User: The target is a bacterial AraC-type arabinose-binding/dimerisation domain-containing protein.

Target sequence: MIRCIHLTTGADGESHFTEGQIDLPAGERGDSISSVAGARSISFRETSGGGSFDWHDAPEHQLVLTLSGTLEFETRSGARFQLNPGDVLWAEDTAGGGHRWRLLGTDPWRRAYVILSPDARVPFVPTQGNTHAN

Starting minibinder: SLQEERLRELERKLEKLGRQLEREVREVSEKEARIYRETFREVQRLVEEGRLQEAAEAVNREYAEQFRAGLKSKALKRLKEIAKEVMLMVQQ

Modelled complex:
Amino acid sequence: MIRCIHLTTGADGESHFTEGQIDLPAGERGDSISSVAGARSISFRETSGGGSFDWHDAPEHQLVLTLSGTLEFETRSGARFQLNPGDVLWAEDTAGGGHRWRLLGTDPWRRAYVILSPDARVPFVPTQGNTHAN
Amino acid sequence: SLQEERLRELERKLEKLGRQLEREVREVSEKEARIYRETFREVQRLVEEGRLQEAAEAVNREYAEQFRAGLKSKALKRLKEIAKEVMLMVQQ
């Protein structure tokens, strides 16, 4: 499974997030393949220990693929989530009060930014309360 | 260098956005116009000094403060575009 957080601007003008995963339907021989989402560009960045960035919006509709490091993100309500290696952030809070982040621990935050095509369909499945599954 | 070329491109984009902002602040209060002009000048100065993350944080802070106060002017939207251009150089 690939964990994914979906970050959006709500009707209140503030960033909100939804816990979920990348939809990976089971295939033959234990292989699982998501649907395709179109992308315009990919870039890579590394931030060393102590890095942070104050309140901002996502500059583009994008995925952030965490390759190393642990990040804490915060929205204006004070709600927080962490990204660990292997986690995906689907960011589209491109207007509003935004979010901020800080790097936790000593490992650098290594990540890729994927700017999505305007018609991209991200294969995201929200976590619908694990207690609902029988 | 490639980095110097990208910085010059950012400066050119900021000049164009600054001219648009100057027209658009004529449609807001004098207090609001002063805030946006001062913010833009600070961003330009910080970019010229190579202090790109500080420039992004300064404009993002002002945009967020005014947006959360309920303002919706064309000038405020222009300030958001300025923030976006600086952010793309800083890579969030």

Reply: All structures and outcomes here are computed by a prediction model, and real binding may differ.

User: What does p.Tyr63Phe/p.Lys84Gln do to the binder's affinity?

Reply: It lowers predicted affinity sharply. In the parent, the best design so far, Tyr63 grazes target Asp57, Ala95 and Gly96, and Lys84 forms a salt bridge with target Glu60. The candidate lacks a hydroxyl and a positive charge, and either might matter, but it cannot be docked reliably.

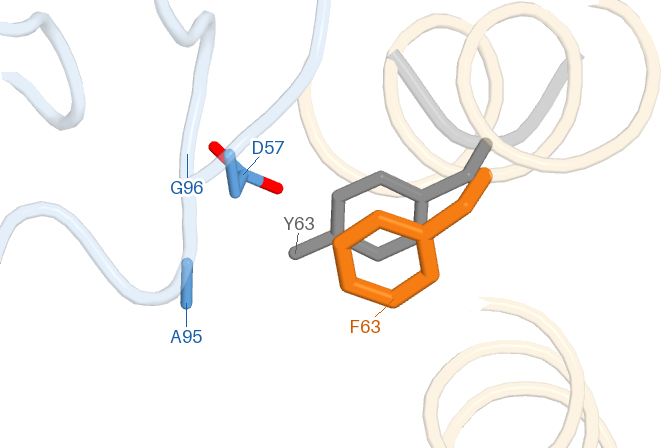
Binder p.Tyr63Phe near target Asp57, Ala95 and Gly96, with the old side chain gray, the new one orange and target residues blue. In every panel, a dashed line is a polar contact in that particular model; the description keeps to bonds found in a majority of the models.

User: True or false: relative to the parent, p.Ala56Trp/p.Phe67Val/p.Lys80Arg/p.Gln91Asn would favor binding.

Reply: False; predicted binding is essentially unaffected. Binder Trp56 reaches target His56 as well as Phe53, Arg80 keeps the salt bridge to target Asp57, and Asn91 hydrogen-bonds to target Arg45, Thr47 and Arg111. The smaller Val67 loses target Gly13 and Gly96, so gains and losses may cancel. The parent stays.

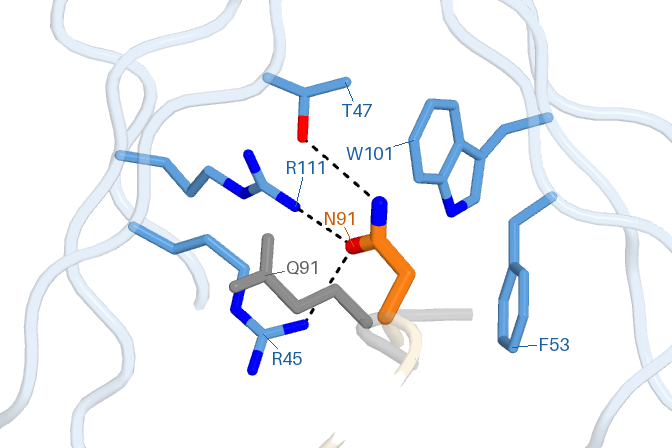
Binder p.Gln91Asn near target Arg45, Thr47 and Arg111, with the old binder overlaid on the new pose.

User: True or false: the p.Gln53Glu/p.Met87Tyr candidate would outperform the parent.

Reply: False, the two are predicted to roughly tie. Binder position 53 trades contacts with target Ser52 and Phe53 for a salt bridge to target Arg45. Binder Tyr87 covers target Phe53, His56 and Pro59 as methionine does, adding a hydrogen bond to that histidine. Neither replacement is kept.

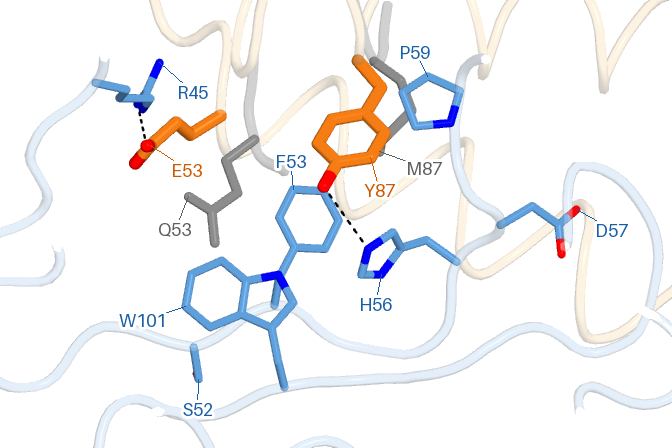
Binder p.Gln53Glu/p.Met87Tyr near target Arg45, Phe53, His56 and Pro59.

User: Does p.Val25Ile/p.Ile35Val/p.Arg68Lys/p.Leu88Arg bind less or more avidly than the parent?

Reply: Less avidly, the model predicts. In the parent, positions 25 and 35 make no lasting target contact, Arg68 pairs with target Glu14, and Leu88 rests on target Pro59. A charge may suit that nonpolar ring poorly, but the candidate's placement is too uncertain to tell.

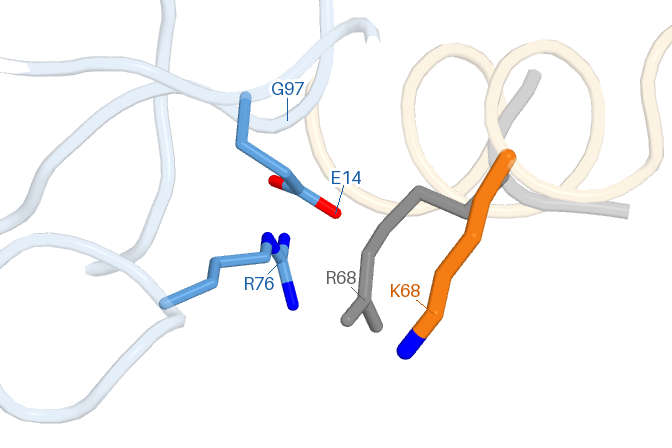
Binder p.Arg68Lys near target Glu14, Arg76 and Gly97.

User: What's p.Lys80Leu/p.Met87Ile likely to do to binding?

Reply: Likely enhance it, by the prediction, so this becomes the parent. Binder Leu80 gives up the salt bridge to target Asp57 but lies against it and Ala95, while Ile87 retains target Phe53, His56 and Pro59. Binder Lys84 shifts from target Glu60 to Pro59 and Thr94. A closer nonpolar fit may outweigh the lost charge pairs.

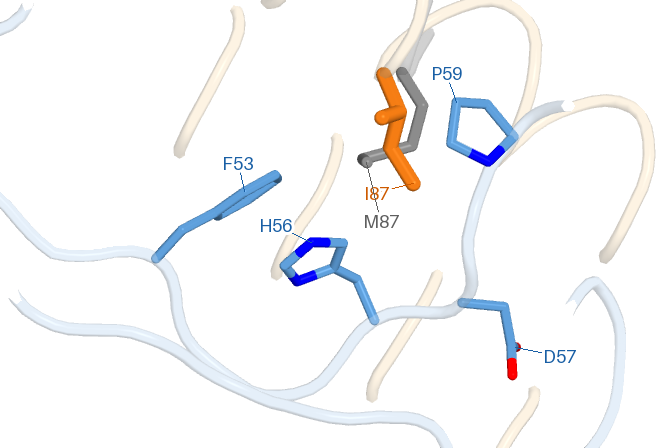
Binder p.Met87Ile near target Phe53, His56 and Pro59.

User: What does p.Ile35Lys/p.Asn60Ser/p.Ala64Gln/p.Met89Phe do to affinity?

Reply: It raises predicted affinity, and all four carry forward. Binder Ala64 only brushes target Arg76, whereas Gln64 touches target Trp55 and Gly97 and hydrogen-bonds to Asp57, Arg76 and the Gly96 backbone. Binder Ser60 stays on target His56; Lys35 and Phe89 have no persistent target partner. Glutamine's reach is a plausible cause, though it isn't tested alone.

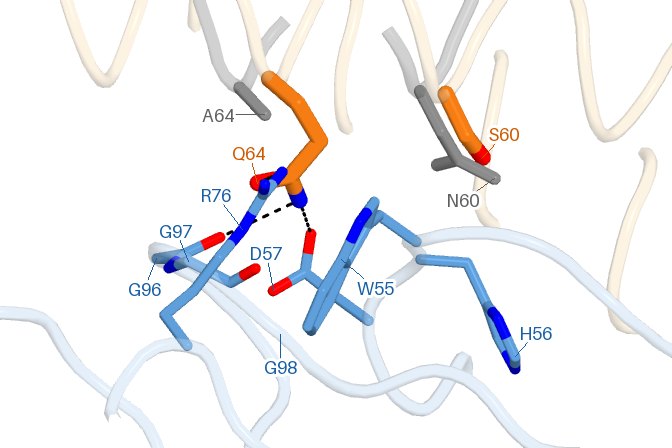
Binder p.Asn60Ser/p.Ala64Gln near target Trp55, His56, Asp57, Arg76 and Gly96.

User: True or false: p.Leu88His/p.Gln91Arg would favor binding.

Reply: False; it is predicted to disfavor binding strongly. Binder Leu88, by now lying against target Glu60, gives way to a histidine that hydrogen-bonds to it. Binder position 91 keeps target Pro59 and Tyr113 but switches its hydrogen bond from target Gln62 to His56. Polar groups pay to shed water, and these bonds may not cover the cost.

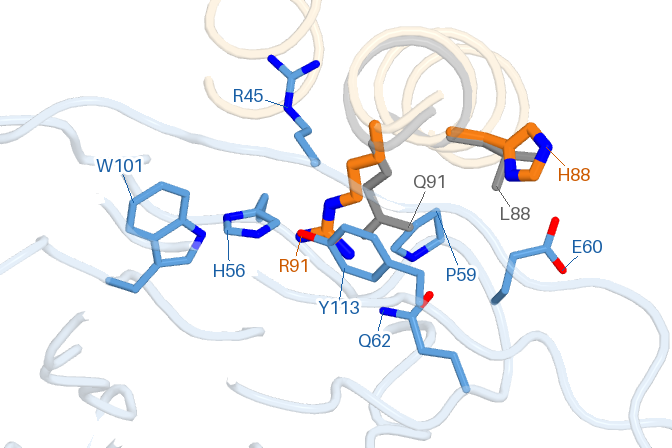
Binder p.Leu88His/p.Gln91Arg near target His56, Glu60, Gln62 and Tyr113.

User: True or false: p.Ile87Tyr/p.Leu88Trp would outperform the parent.

Reply: False, it is expected to underperform badly. Binder Tyr87 touches the same target residues as isoleucine, and Trp88 adds target Ile115 to Glu60, so the contacts don't explain the drop. An earlier parent tolerates Tyr87, which casts some suspicion on tryptophan's bulk or the two rings together.

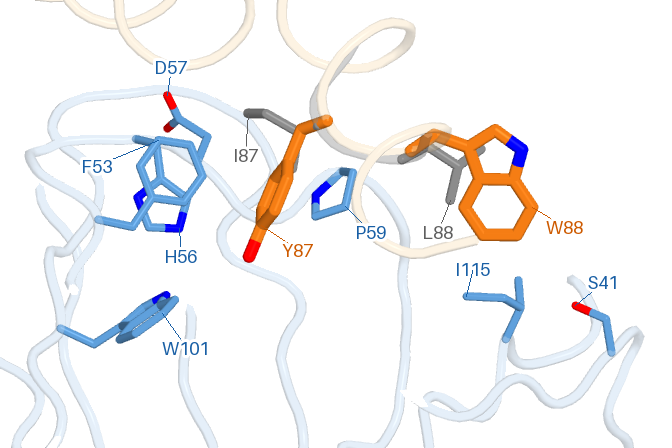
Binder p.Ile87Tyr/p.Leu88Trp near target Phe53, His56, Pro59 and Ile115.

User: Does p.Arg68Leu/p.Leu80Phe bind less or more avidly?

Reply: Less avidly, in the model. Binder position 68 leaves target Glu14 and Arg76 for Gly97, and Phe80 touches target Thr94 instead of Ala95. Binder Tyr63 and Lys84 lose hydrogen bonds to the backbone of target Gly96 and Thr94, respectively, suggesting a poorer fit along that loop.

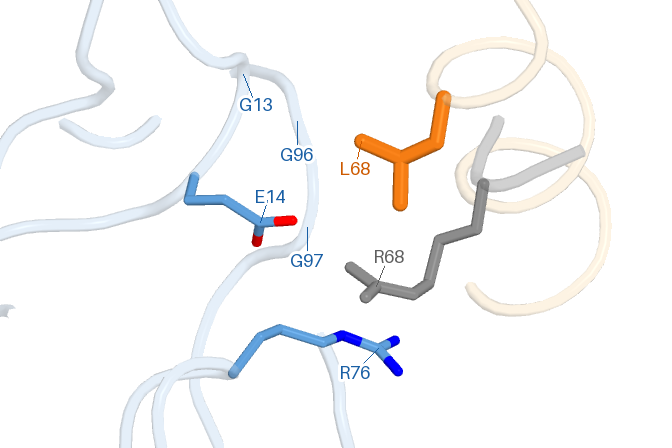
Binder p.Arg68Leu near target Glu14, Arg76 and Gly97.

User: What's p.Gln64Leu/p.Arg68Ser likely to do?

Reply: Likely nothing much to predicted binding, and the parent stays. Binder Leu64 cannot make glutamine's hydrogen bonds but nestles against target Trp55, Arg76 and Gly97. Binder Ser68 loses both the salt bridge to target Glu14 and the like-charge encounter with target Arg76. Those effects may offset, and filling the space at 64 may be enough.

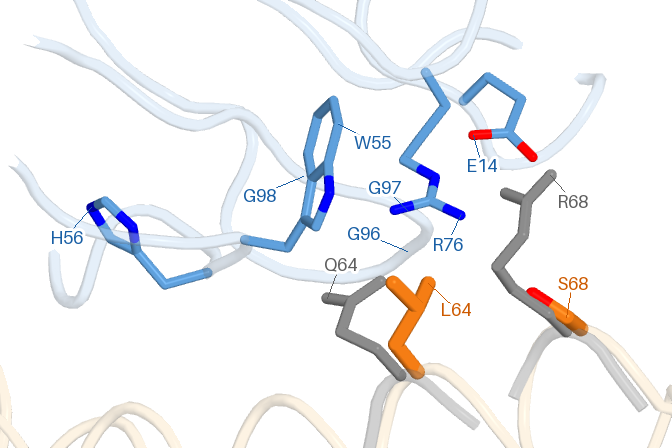
Binder p.Gln64Leu/p.Arg68Ser near target Glu14, Trp55, Arg76 and Gly97.

User: What does p.Glu57Phe/p.Ser60Ala/p.Arg68Tyr/p.Leu80Met do to affinity?

Reply: It lowers predicted affinity steeply. All four positions touch the target in the parent, including binder Glu57 on target Phe53 and binder Ser60 on target His56. Two new rings could crowd the interface, but no trustworthy binding arrangement emerges to show it.

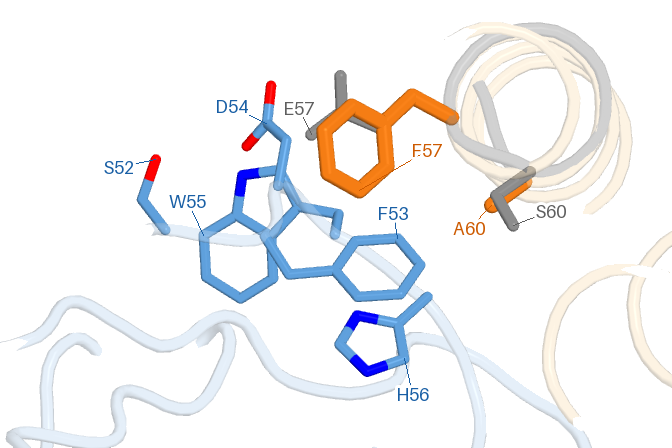
Binder p.Glu57Phe/p.Ser60Ala near target Phe53 and His56, overlaid on the parent's pose.

User: True or false: p.Arg68Lys/p.Ile87Arg would favor binding.

Reply: False; the prediction is weaker binding. Binder Lys68 loses target Glu14 yet remains beside the positive target Arg76, keeping the repulsion without the attraction. Binder Arg87 hydrogen-bonds to the target Asp57 backbone but loses His56, and its charge may suit target Phe53 and Pro59 poorly.

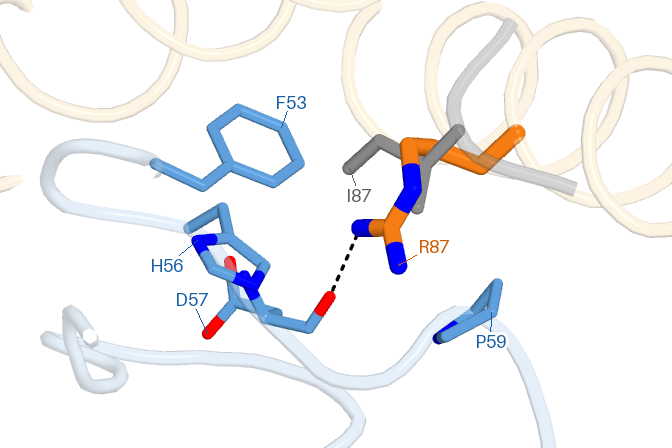
Binder p.Ile87Arg near target Phe53, His56, Asp57 and Pro59.

User: True or false: p.Gln53Leu/p.Leu80Glu would outperform the parent.

Reply: False, it falls far behind in the prediction. Binder position 53 exchanges a hydrogen bond to the target Ser52 backbone for contact with Phe53. Binder Glu80 leaves target Asp57, perhaps repelled by its matching charge, and only skims Thr94 and Ala95. Binder Tyr63 and Gln64 also lose their bonds to target Gly96.

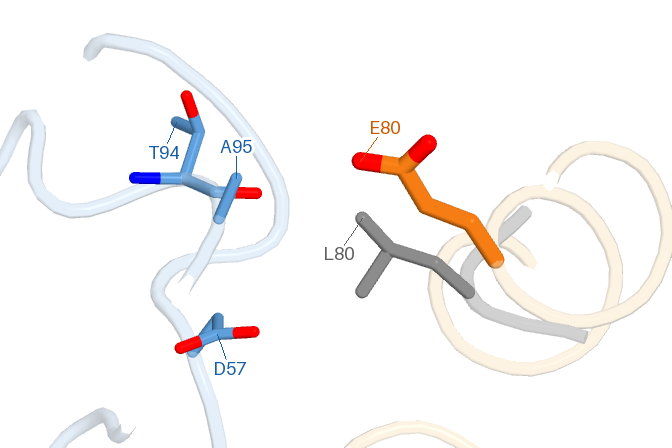
Binder p.Leu80Glu near target Asp57, Thr94 and Ala95.

User: Does p.Glu57Val/p.Tyr63Leu bind less or more avidly?

Reply: Much less avidly, as modelled. Binder Val57 touches target Asp54 instead of Phe53. Binder Leu63 has no hydroxyl to replace tyrosine's bond to the target Gly96 backbone, and neighboring Gln64 trades bonds to target Asp57 and Gly96 for one to Gly97. Tyrosine may help hold this network together.

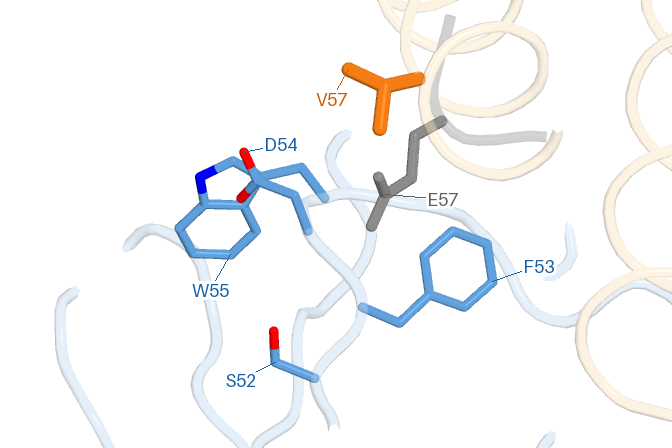
Binder p.Glu57Val near target Phe53 and Asp54.

User: What's p.Glu57Met/p.Tyr63His/p.Arg68His/p.Ile87Leu likely to do?

Reply: Likely diminish predicted binding greatly. Binder Met57 and Leu87 preserve their predecessors' contacts, but His68 loses target Glu14, and His63 no longer hydrogen-bonds to target Gly96. Since an earlier candidate loses the Glu14 bridge without penalty, histidine's shorter reach at 63 is a reasonable suspect.

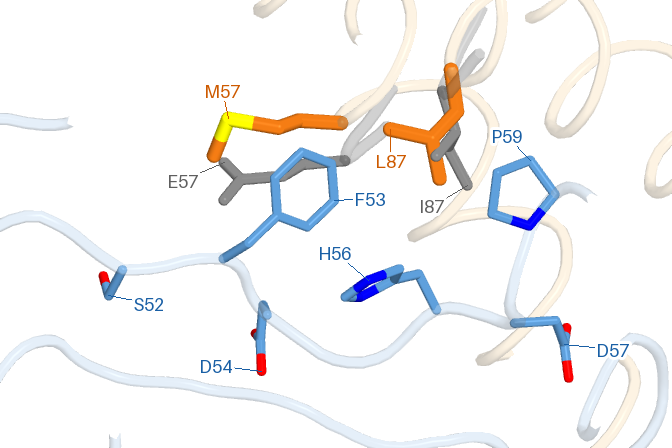
Binder p.Glu57Met/p.Ile87Leu near target Phe53, His56 and Pro59.

User: What does p.Lys16Arg/p.Ser29Pro/p.Val59Ala/p.Leu71Ala do to affinity?

Reply: It raises predicted affinity, making this the parent. None of these binder positions consistently touches the target before or after, so contacts offer no explanation. Positions 29 and 71 lie in loops, 16 and 59 in helices. Proline might stiffen its loop, or the alanines might let the helices settle differently.

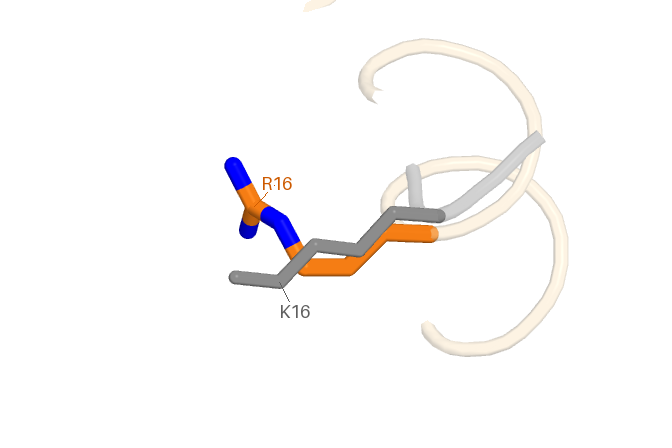
Binder p.Lys16Arg, with no target residue close enough to draw.

User: True or false: p.Glu57Leu/p.Arg68Gln/p.Val90Glu/p.Gln92Asn would favor binding.

Reply: False; predicted binding drops heavily. In the parent, Glu57 touches target Phe53, Arg68 pairs with target Glu14, Val90 hydrogen-bonds through its backbone to target Arg45, and Gln92 grazes target Ser41 and Ser43. The model cannot settle on a complex for the candidate, so the cause stays open.

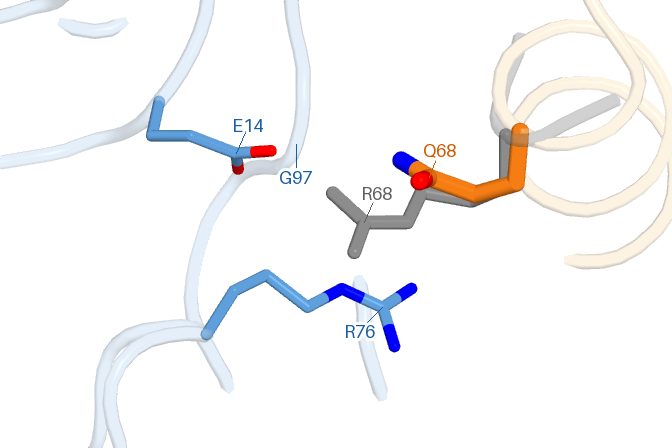
Binder p.Arg68Gln near target Glu14, Arg76 and Gly97, overlaid on the parent's pose.

User: Which design comes out best overall?

Reply: The one combining p.Lys80Leu/p.Met87Ile, p.Ile35Lys/p.Asn60Ser/p.Ala64Gln/p.Met89Phe and p.Lys16Arg/p.Ser29Pro/p.Val59Ala/p.Leu71Ala. It is predicted to bind far better than the start, with a confidently modelled interface.

Final sequence: SLQEERLRELERKLERLGRQLEREVREVPEKEARKYRETFREVQRLVEEGRLQEAAEAASREYQEQFRAGAKSKALKRLLEIAKEVILFVQQ

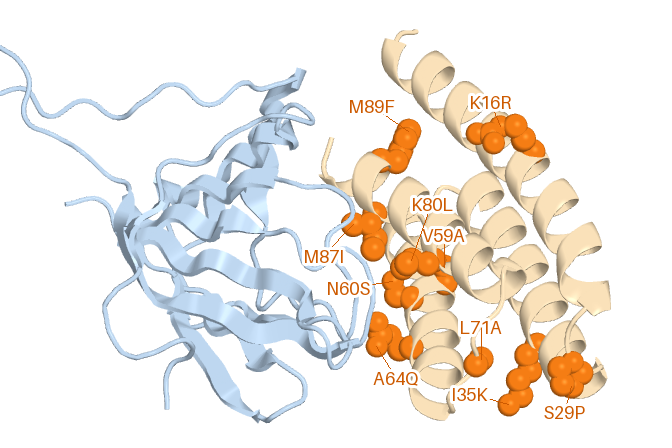
The final complex, target pale blue and binder pale orange, with side chains that differ from the start as orange spheres.

User: What does this target want from a binder?

Reply: The predictions favor close packing and backbone hydrogen bonds from the binder's third and fourth helices, though every candidate combines replacements, so single-position preferences are inferences.

On the third helix, they favor Tyr63 bonding to target Gly96, glutamine or leucine at 64 against target Trp55, and Glu57 and Ser60 on target Phe53 and His56. Binder Phe67 covers target Gly13, Gly96 and Gly97, and Arg68 pairs with target Glu14, but each can be replaced in some combinations.

On the fourth, they favor medium-sized nonpolar side chains: Leu80 against target Asp57 and Ala95, Ile87 on target Phe53, His56 and Pro59, and Leu88 beside target Glu60. Binder Lys84, Val90 and Gln91 add hydrogen bonds to target Thr94, Arg45 and Gln62, respectively.

They argue against replacing binder Glu57, Tyr63 or Leu88, since every candidate doing so falls behind, and against a negative charge at 80 or a positive one at 87.